# Designing a minibinder against the MSMEG_0570 family nitrogen starvation response protein

Target, from Actinomycetes: MPEMTMTVRWPDGREQECYSPSLVLHDYLAPGSYPVAEFERRSLQALEVASARVKEKFGFACTSAAATAAQIRHAAARYAPADAVTVVRLWPPLPGAAR

Starting binder: SLSQKILRRFARILLEIVKEMEPLEKDEDAMFLFSVIKHELRNIKYPSSSFLISVVRALLNYLQFKKEAGEEHPIYDRAHIIISRILKILEENN

This is the structural model for those sequences.
Amino acid sequence: MPEMTMTVRWPDGREQECYSPSLVLHDYLAPGSYPVAEFERRSLQALEVASARVKEKFGFACTSAAATAAQIRHAAARYAPADAVTVVRLWPPLPGAAR
Amino acid sequence: SLSQKILRRFARILLEIVKEMEPLEKDEDAMFLFSVIKHELRNIKYPSSSFLISVVRALLNYLQFKKEAGEEHPIYDRAHIIISRILKILEENN
């Protein structure tokens, strides 16, 4: 599973690149528009699931996943929960999905 | 305590070991572990002994997992020796 990035456009037009250590974000998000609160919820859930599996299996706390979660929480706090945030891109695509 | 030059050298060695093992791996959890460790080792300017111990222990757990699964490769044997030696040095100076 390669690393991935997510490109997010916040309600005021600011773009942000979010790092994920795995393709797990694809399980929770797709390109498109979300309420800020829903985007935040889905993003944090994805990062928590992946981090918990690695910690349970190998005993390693994923500080980079925690850093991305904090980055998203901090950015989301600038906007109203119902404002629209756009997931512009999830890269790389899931194998076989980019047809 | 260990100098920052020594700690950064250990971080570099561990990064190279992960890079060698990663292409052999297909397990999603192990690939995730390697991605996280690679990212953190590449970006850390001042690694602490405790951070490096956490990396070393996770990699030793991974190698034990491969051993119990009957997976053999010369890279795993070399990695085990190097990582175990780094752990001993880190623990003796902590």
């Amino acid at each position: 599973m390669p690393e991935m990035t997510m490109t997010v456009r916040w309600p005021d037009g600011r773009e942000q690149e979010c790092y994920s250590p795995s393709l797990v974000l694809h399980d929770y998000l797709a390109p498109g528009s979300y309420p800020v609160a829903e985007f935040e919820r889905r993003s944090l859930q994805a990062l928590e699931v992946a981090s918990a599996r690695v910690k349970e299996k190998f005993g390693f706390a994923c500080t980079s996943a925690a850093a991305t979660a904090a980055q998203i929480r901090h950015a989301a706090a600038r906007y109203a929960p119902a404002d629209a945030v756009t997931v512009v891109r999830l890269w790389p695509p899931l194998p076989g999905a980019a047809r | 305590s260990l100098s920052q030059k020594i700690l950064r050298r250990f971080a570099r060695i561990l990064l190279e070991i992960v890079k060698e093992m990663e292409p052999l791996e297909k397990d999603e959890d192990a690939m995730f572990l390697f991605s996280v460790i690679k990212h953190e080792l590449r970006n850390i300017k001042y690694p602490s002994s405790s951070f490096l111990i956490s990396v070393v222990r996770a990699l030793l757990n991974y190698l034990q997992f491969k051993k119990e699964a009957g997976e053999e490769h010369p890279i795993y044997d070399r990695a085990h020796i190097i990582i175990s030696r780094i752990l001993k040095i880190l623990e003796e100076n902590n």

All structures and binding outcomes here are computed, not measured.

## Helix 2 and its neighbours

What do the binder edits Phe32Trp and Glu40Asp, both in helix 2, do together?

Result: The mutant is a better predicted binder and becomes the template, the best design so far, on which further edits are made. Phe32 lies against target Pro21, Ser22, Ala50, Ser51, Val54 and Cys62. In a shifted pose, Trp32 instead meets target Pro2 and Phe58 and hydrogen-bonds to the Pro21 backbone, which a phenyl ring cannot do. The shorter Asp40 keeps glutamate's hydrogen bonds to target Thr63 and Ser64 and adds one to the Ser64 side chain. Either edit could contribute.

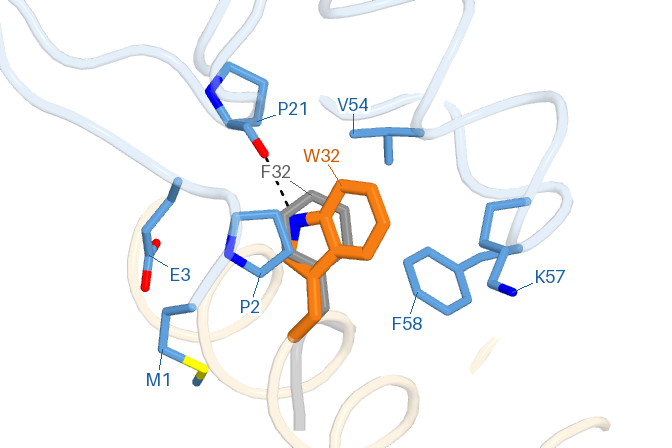
Phe32Trp, with the old side chain in gray overlaid on the new pose, the new one in orange, and target residues including Pro2, Pro21 and Phe58 in blue. Throughout, dashed lines are the polar contacts of just the one model drawn; a bond that most other predictions lack is treated as absent in the text.

How does Asp40Leu fare?

Result: It is predicted to be strongly deleterious, and no reliable complex emerges. Leucine resembles aspartate in shape but cannot accept hydrogen bonds from target Thr63 and Ser64, which probably explains the loss.

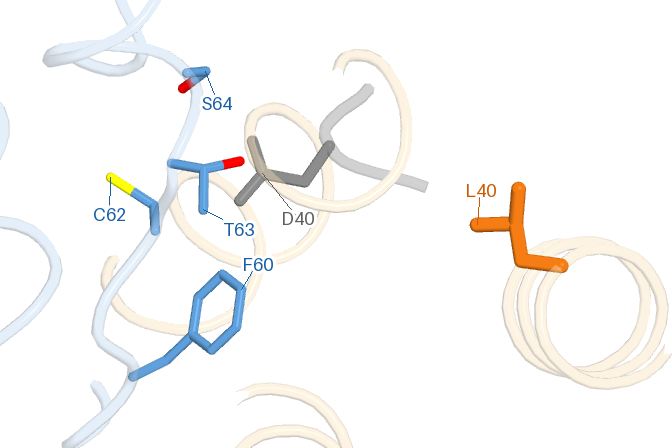
Asp40Leu, overlaid on the earlier pose beside target Thr63 and Ser64.

What about Leu33Ile in helix 2 with Ala58Asn in helix 3?

Result: This mutant is a much poorer predicted binder, with an uncertain placement. In the template, Leu33 touches target Phe58 and Ala58 touches target Phe60. Altered branching or a larger polar group might fit these rings badly, but the effects are not separated.

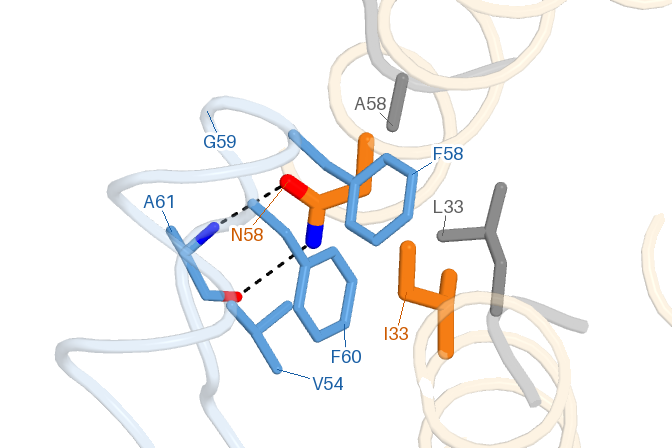
Leu33Ile and Ala58Asn near target Phe58 and Phe60.

What follows from Met31Ala and Trp32Arg in helix 2?

Result: The pair is predicted to be highly deleterious and gives no dependable pose. It removes the binder side chains that cover target Met1, Pro2 and Phe58, so lost hydrophobic packing is a plausible cause.

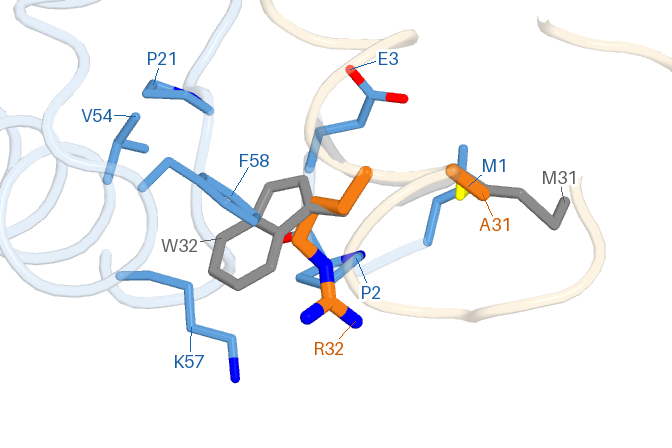
Met31Ala and Trp32Arg, overlaid on the earlier pose near target Met1, Pro2 and Phe58.

How does the binder respond to Ala58Lys?

Result: It becomes a far poorer predicted binder that cannot be placed with confidence. The space alanine occupies beside target Phe60 may be too tight for a long, charged chain.

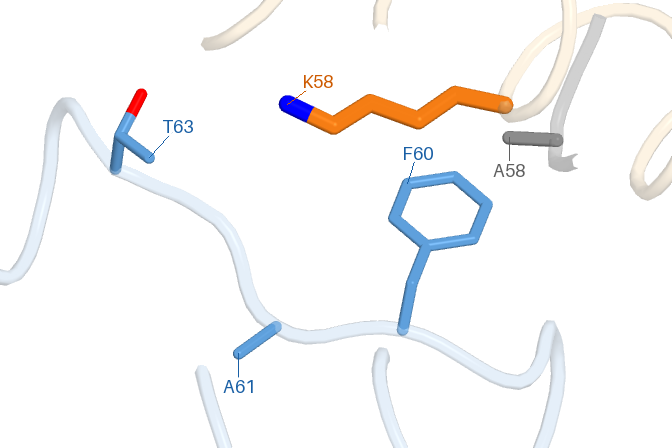
Ala58Lys near target Phe60, Ala61 and Thr63.

What does Asp29Met, early in helix 2, change?

Result: The edit is predicted to be deleterious. Asp29 forms a salt bridge with target Lys57. Methionine still touches that lysine and also reaches target Phe58, but the extra packing apparently does not replace the charge pair.

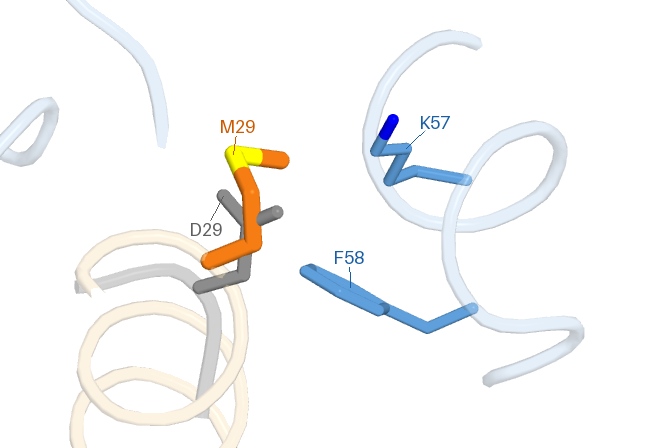
Asp29Met beside target Lys57 and Phe58.

What is the effect of Leu33Trp?

Result: The mutant is a much poorer predicted binder, without a well-defined pose. Leucine rests against target Phe58, where the bulkier, rigid indole may not fit.

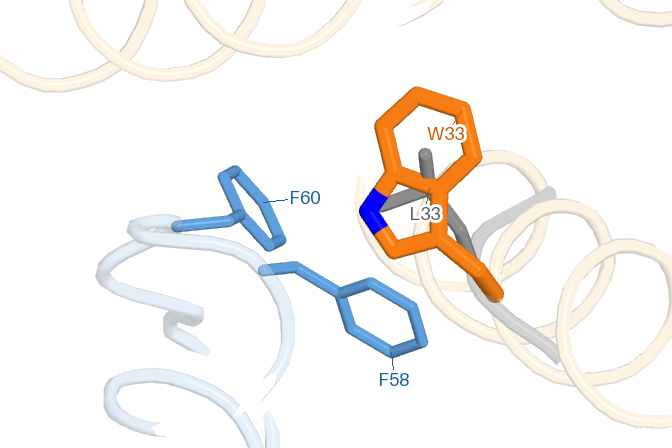
Leu33Trp, overlaid on the earlier pose beside target Phe58 and Phe60.

How do Trp32Tyr and Ser35Arg combine in helix 2?

Result: They give a poorer predicted binder. Tyrosine keeps tryptophan's partners and adds target Lys57, while arginine replaces serine's hydrogen bond to target Glu3 with a salt bridge. Binder Met31 loses target Met1, but otherwise the contacts offer little explanation.

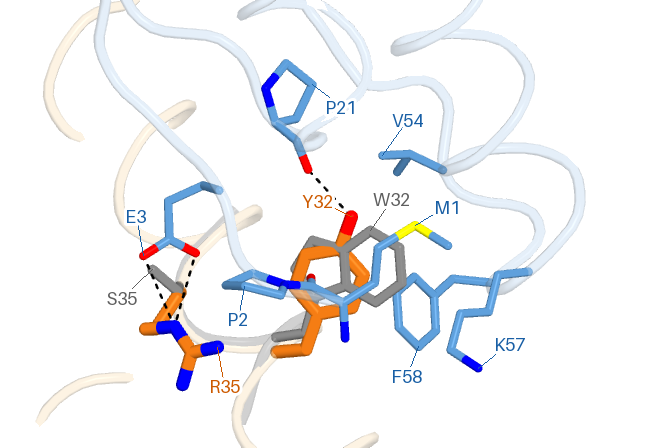
Trp32Tyr and Ser35Arg near target Glu3, Pro21 and Phe58.

## The loops and the two contact helices

What happens with the loop edit Ile44Phe and the helix 3 edit Ser54Asn?

Result: Together they are predicted to be strongly deleterious. Phe44 presses on target Thr63, which isoleucine only grazes, and Asn54 keeps serine's hydrogen bond to the target Ala61 backbone. Binder Asp40 loses contact with target Cys62, although this hardly accounts for so large a drop.

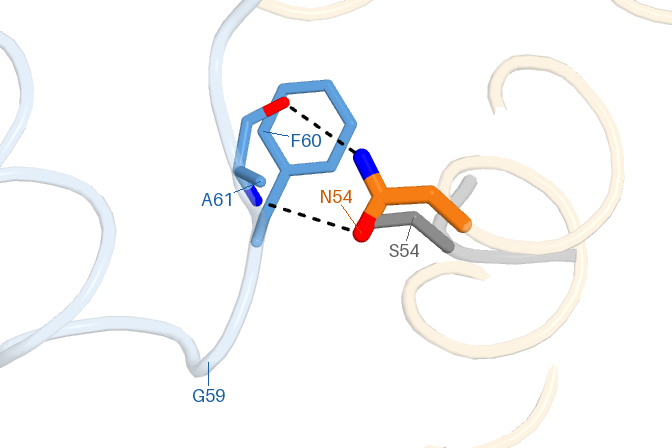
Ser54Asn beside target Gly59, Phe60 and Ala61.

What does Glu25Ser do in a binder loop?

Result: It is predicted to be neutral and is not kept. Neither side chain makes lasting contact with the target.

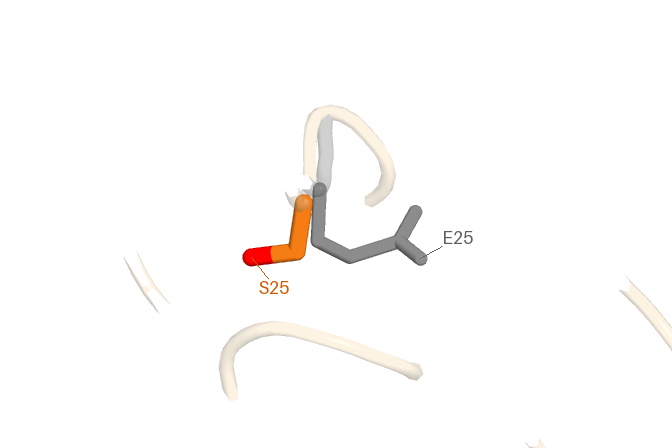
Glu25Ser, with no target residue near enough to draw.

How does Val55Trp in helix 3 fare?

Result: This is a far poorer predicted binder, with no trustworthy pose. Valine sits against target Phe60, and tryptophan probably crowds that ring.

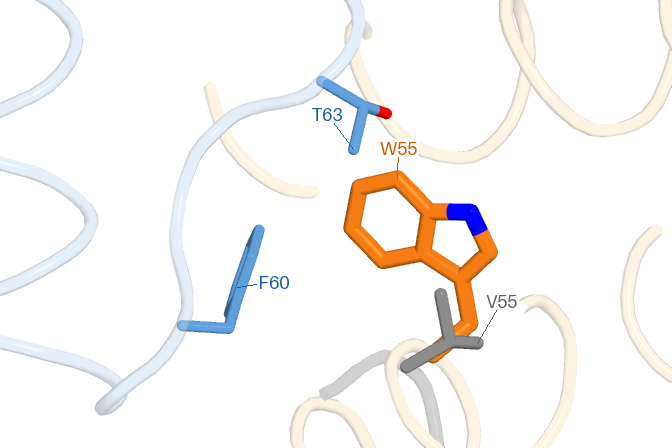
Val55Trp near target Phe60 and Thr63.

What about Trp32Leu?

Result: The edit is predicted to be deleterious. Leucine settles among target Pro21, Ser22, Ala50 and Val54, giving up target Pro2, Phe58 and the backbone hydrogen bond. Binder Ser35 also loses its bond to target Glu3. New salt bridges from binder Asp27 and Glu28 seem insufficient to compensate.

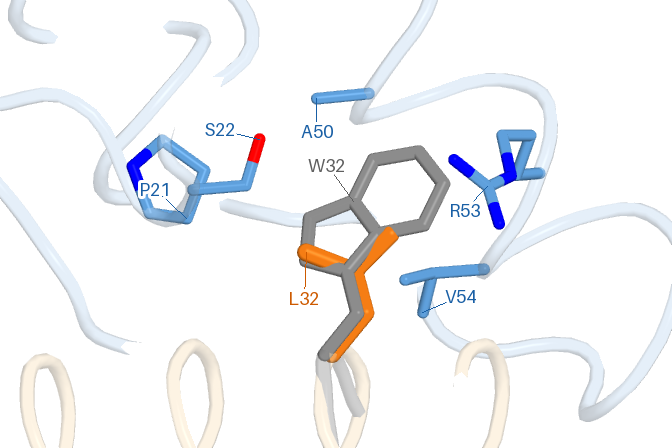
Trp32Leu, with the old binder overlaid on the new pose near target Pro21, Ala50 and Val54.

What is the effect of Phe65Ser in helix 3?

Result: It is predicted to be beneficial and joins the template. Although Phe65 touches target Lys57 in the starting design, neither residue makes a consistent target contact at this stage, so the contacts do not explain the gain.

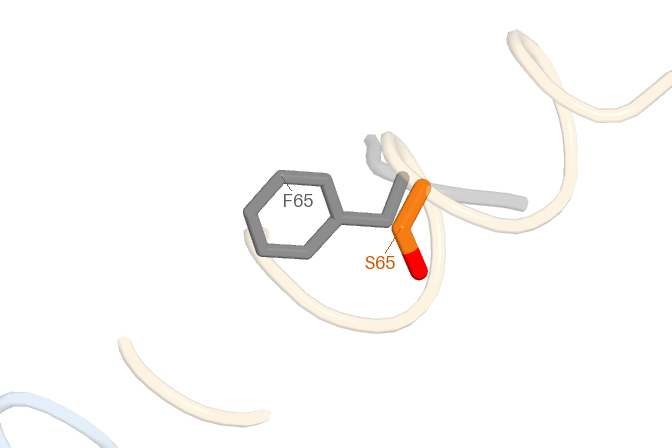
Phe65Ser, with no target residue within drawing range.

What does Ser54Gln change?

Result: The edit is predicted to be neutral, so the template keeps serine. Both residues touch target Phe60 and hydrogen-bond to the target Ala61 backbone, and contacts gained and lost elsewhere may cancel.

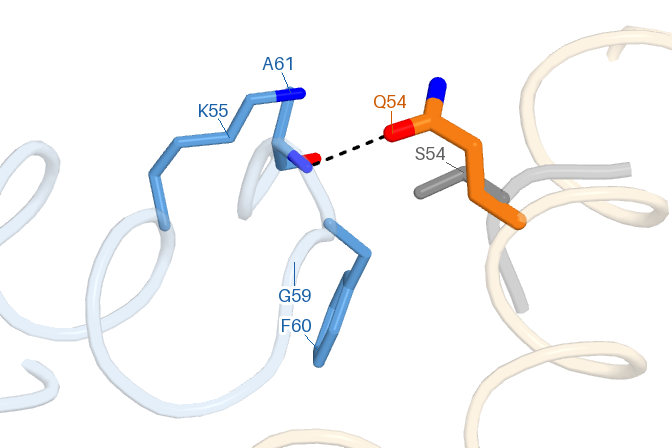
Ser54Gln near target Lys55, Phe60 and Ala61.

How do Trp32Phe and Ser35Lys fare together?

Result: The mutant is a much poorer predicted binder. The pose shifts, and Phe32 returns to most of its original partners without bonding to the target Pro21 backbone. Lys35 forms a salt bridge with target Glu3, while binder Met31 and Asp40 lose packing. The movement of residue 32 echoes Trp32Leu, but lysine may share responsibility.

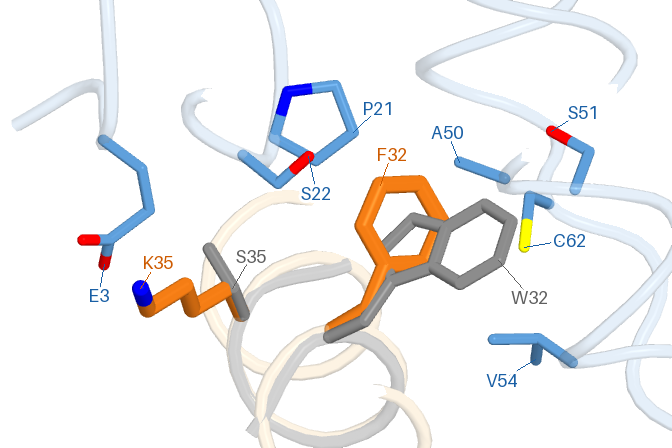
Trp32Phe and Ser35Lys, with the old binder overlaid on the new pose near target Glu3, Pro21 and Val54.

## Along the target from Lys55 to Ser64

What does Leu33Met do?

Result: It gives a far better predicted binder, which becomes the template. Methionine, like leucine, lies against target Phe58. Binder Val36, His39 and Ile44 gain contacts with target Glu3, Ser64 and Thr63 respectively, while binder Asp40 and Val55 lose some. The flexible, unbranched chain may let helix 2 seat more comfortably.

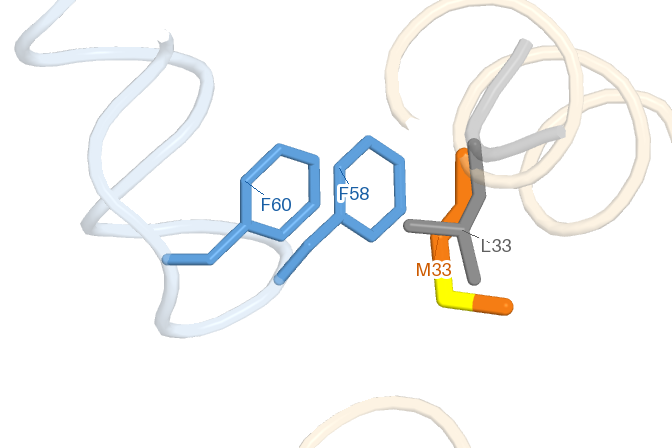
Leu33Met beside target Phe58 and Phe60.

What about His39Arg in helix 2 with Ser54Glu?

Result: The pair is predicted to be beneficial, and both edits enter the template. Arg39 keeps the contact with target Tyr19 and touches target Ser64 without histidine's hydrogen bond. Glu54 stays against target Phe60, bonds to the Ala61 backbone and adds a salt bridge with target Lys55. That charge pair may help, but neither edit is tested alone.

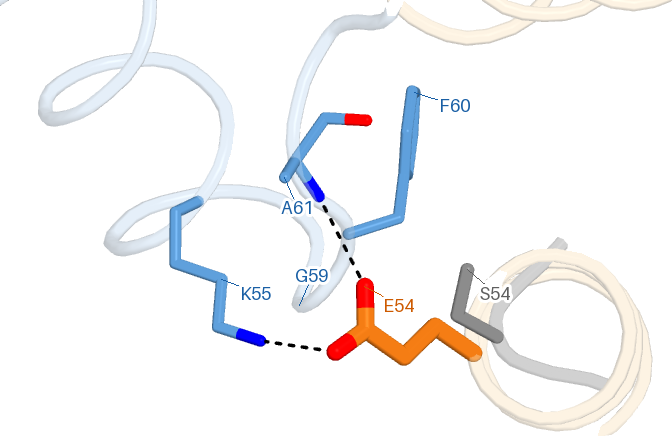
Ser54Glu near target Lys55, Phe60 and Ala61.

How does Ala58Asn fare on its own?

Result: It is predicted to be severely deleterious. Alanine now only brushes target Phe58 and Phe60. Asparagine contacts target Phe60 and bonds to the Ala61 backbone, but in a different pose, suggesting that the template's arrangement lacks room for it.

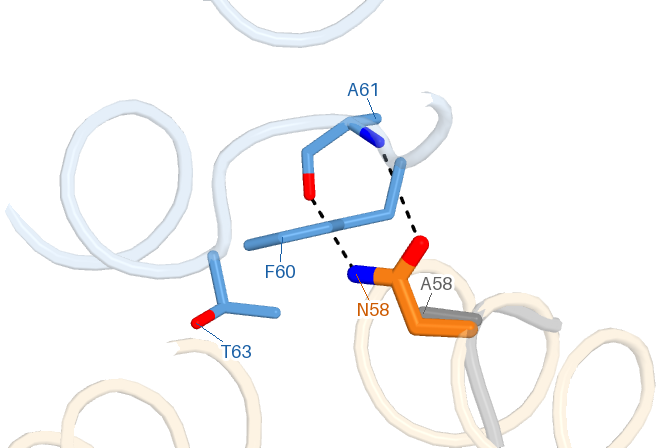
Ala58Asn, with the old binder overlaid on the new pose near target Phe60 and Ala61.

What follows from Met33Ser with Asp40Glu?

Result: This mutant is a far poorer predicted binder. Ser33 still touches target Phe58, and Glu40 keeps aspartate's hydrogen bonds, but binder Val36 loses target Phe60 and Cys62. Less hydrophobic surface at position 33, a longer acid at 40, or both may unsettle the helix.

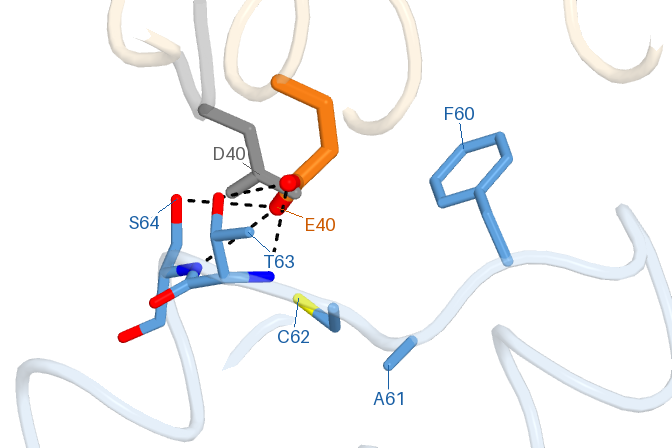
Asp40Glu near target Phe60, Cys62, Thr63 and Ser64.

## The whole interface

The best design carries Phe32Trp, Leu33Met, His39Arg, Glu40Asp, Ser54Glu and Phe65Ser. It is a far better predicted binder than the start, with a confidently modelled interface.

Final binder: SLSQKILRRFARILLEIVKEMEPLEKDEDAMWMFSVIKRDLRNIKYPSSSFLIEVVRALLNYLQSKKEAGEEHPIYDRAHIIISRILKILEENN

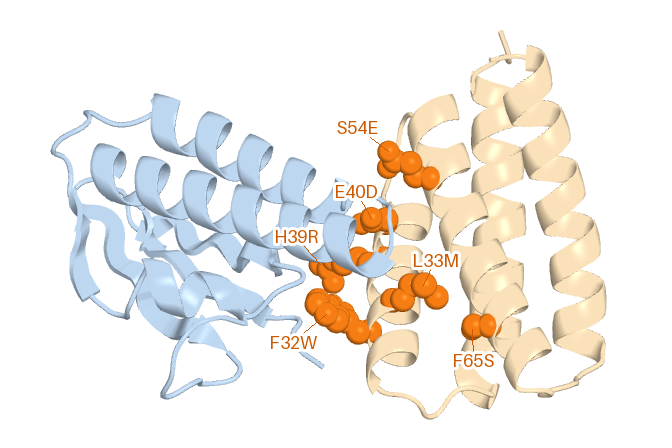
The final complex, with the target in pale blue, the binder in pale orange and side chains that differ from the start as orange spheres.

The predictions favor hydrophobic cover for two target rings: binder Trp32 and Met33 against Phe58, and binder Val36 and Ile37 against Phe60. Tryptophan also donates a hydrogen bond to the target Pro21 backbone, and a short acid at binder position 40 accepts them from target Thr63 and Ser64. Around this core, the favored design pairs Asp29 and Glu54 with target Lys57 and Lys55, Ser35 with target Glu3, and Arg39 with target Tyr19. Serine is preferred at binder position 65 for reasons that remain unclear.

The predictions disfavor tryptophan at binder positions 33 and 55, larger polar residues in place of Ala58, leucine in place of Trp32, and hydrophobic replacements for Asp29 or Asp40.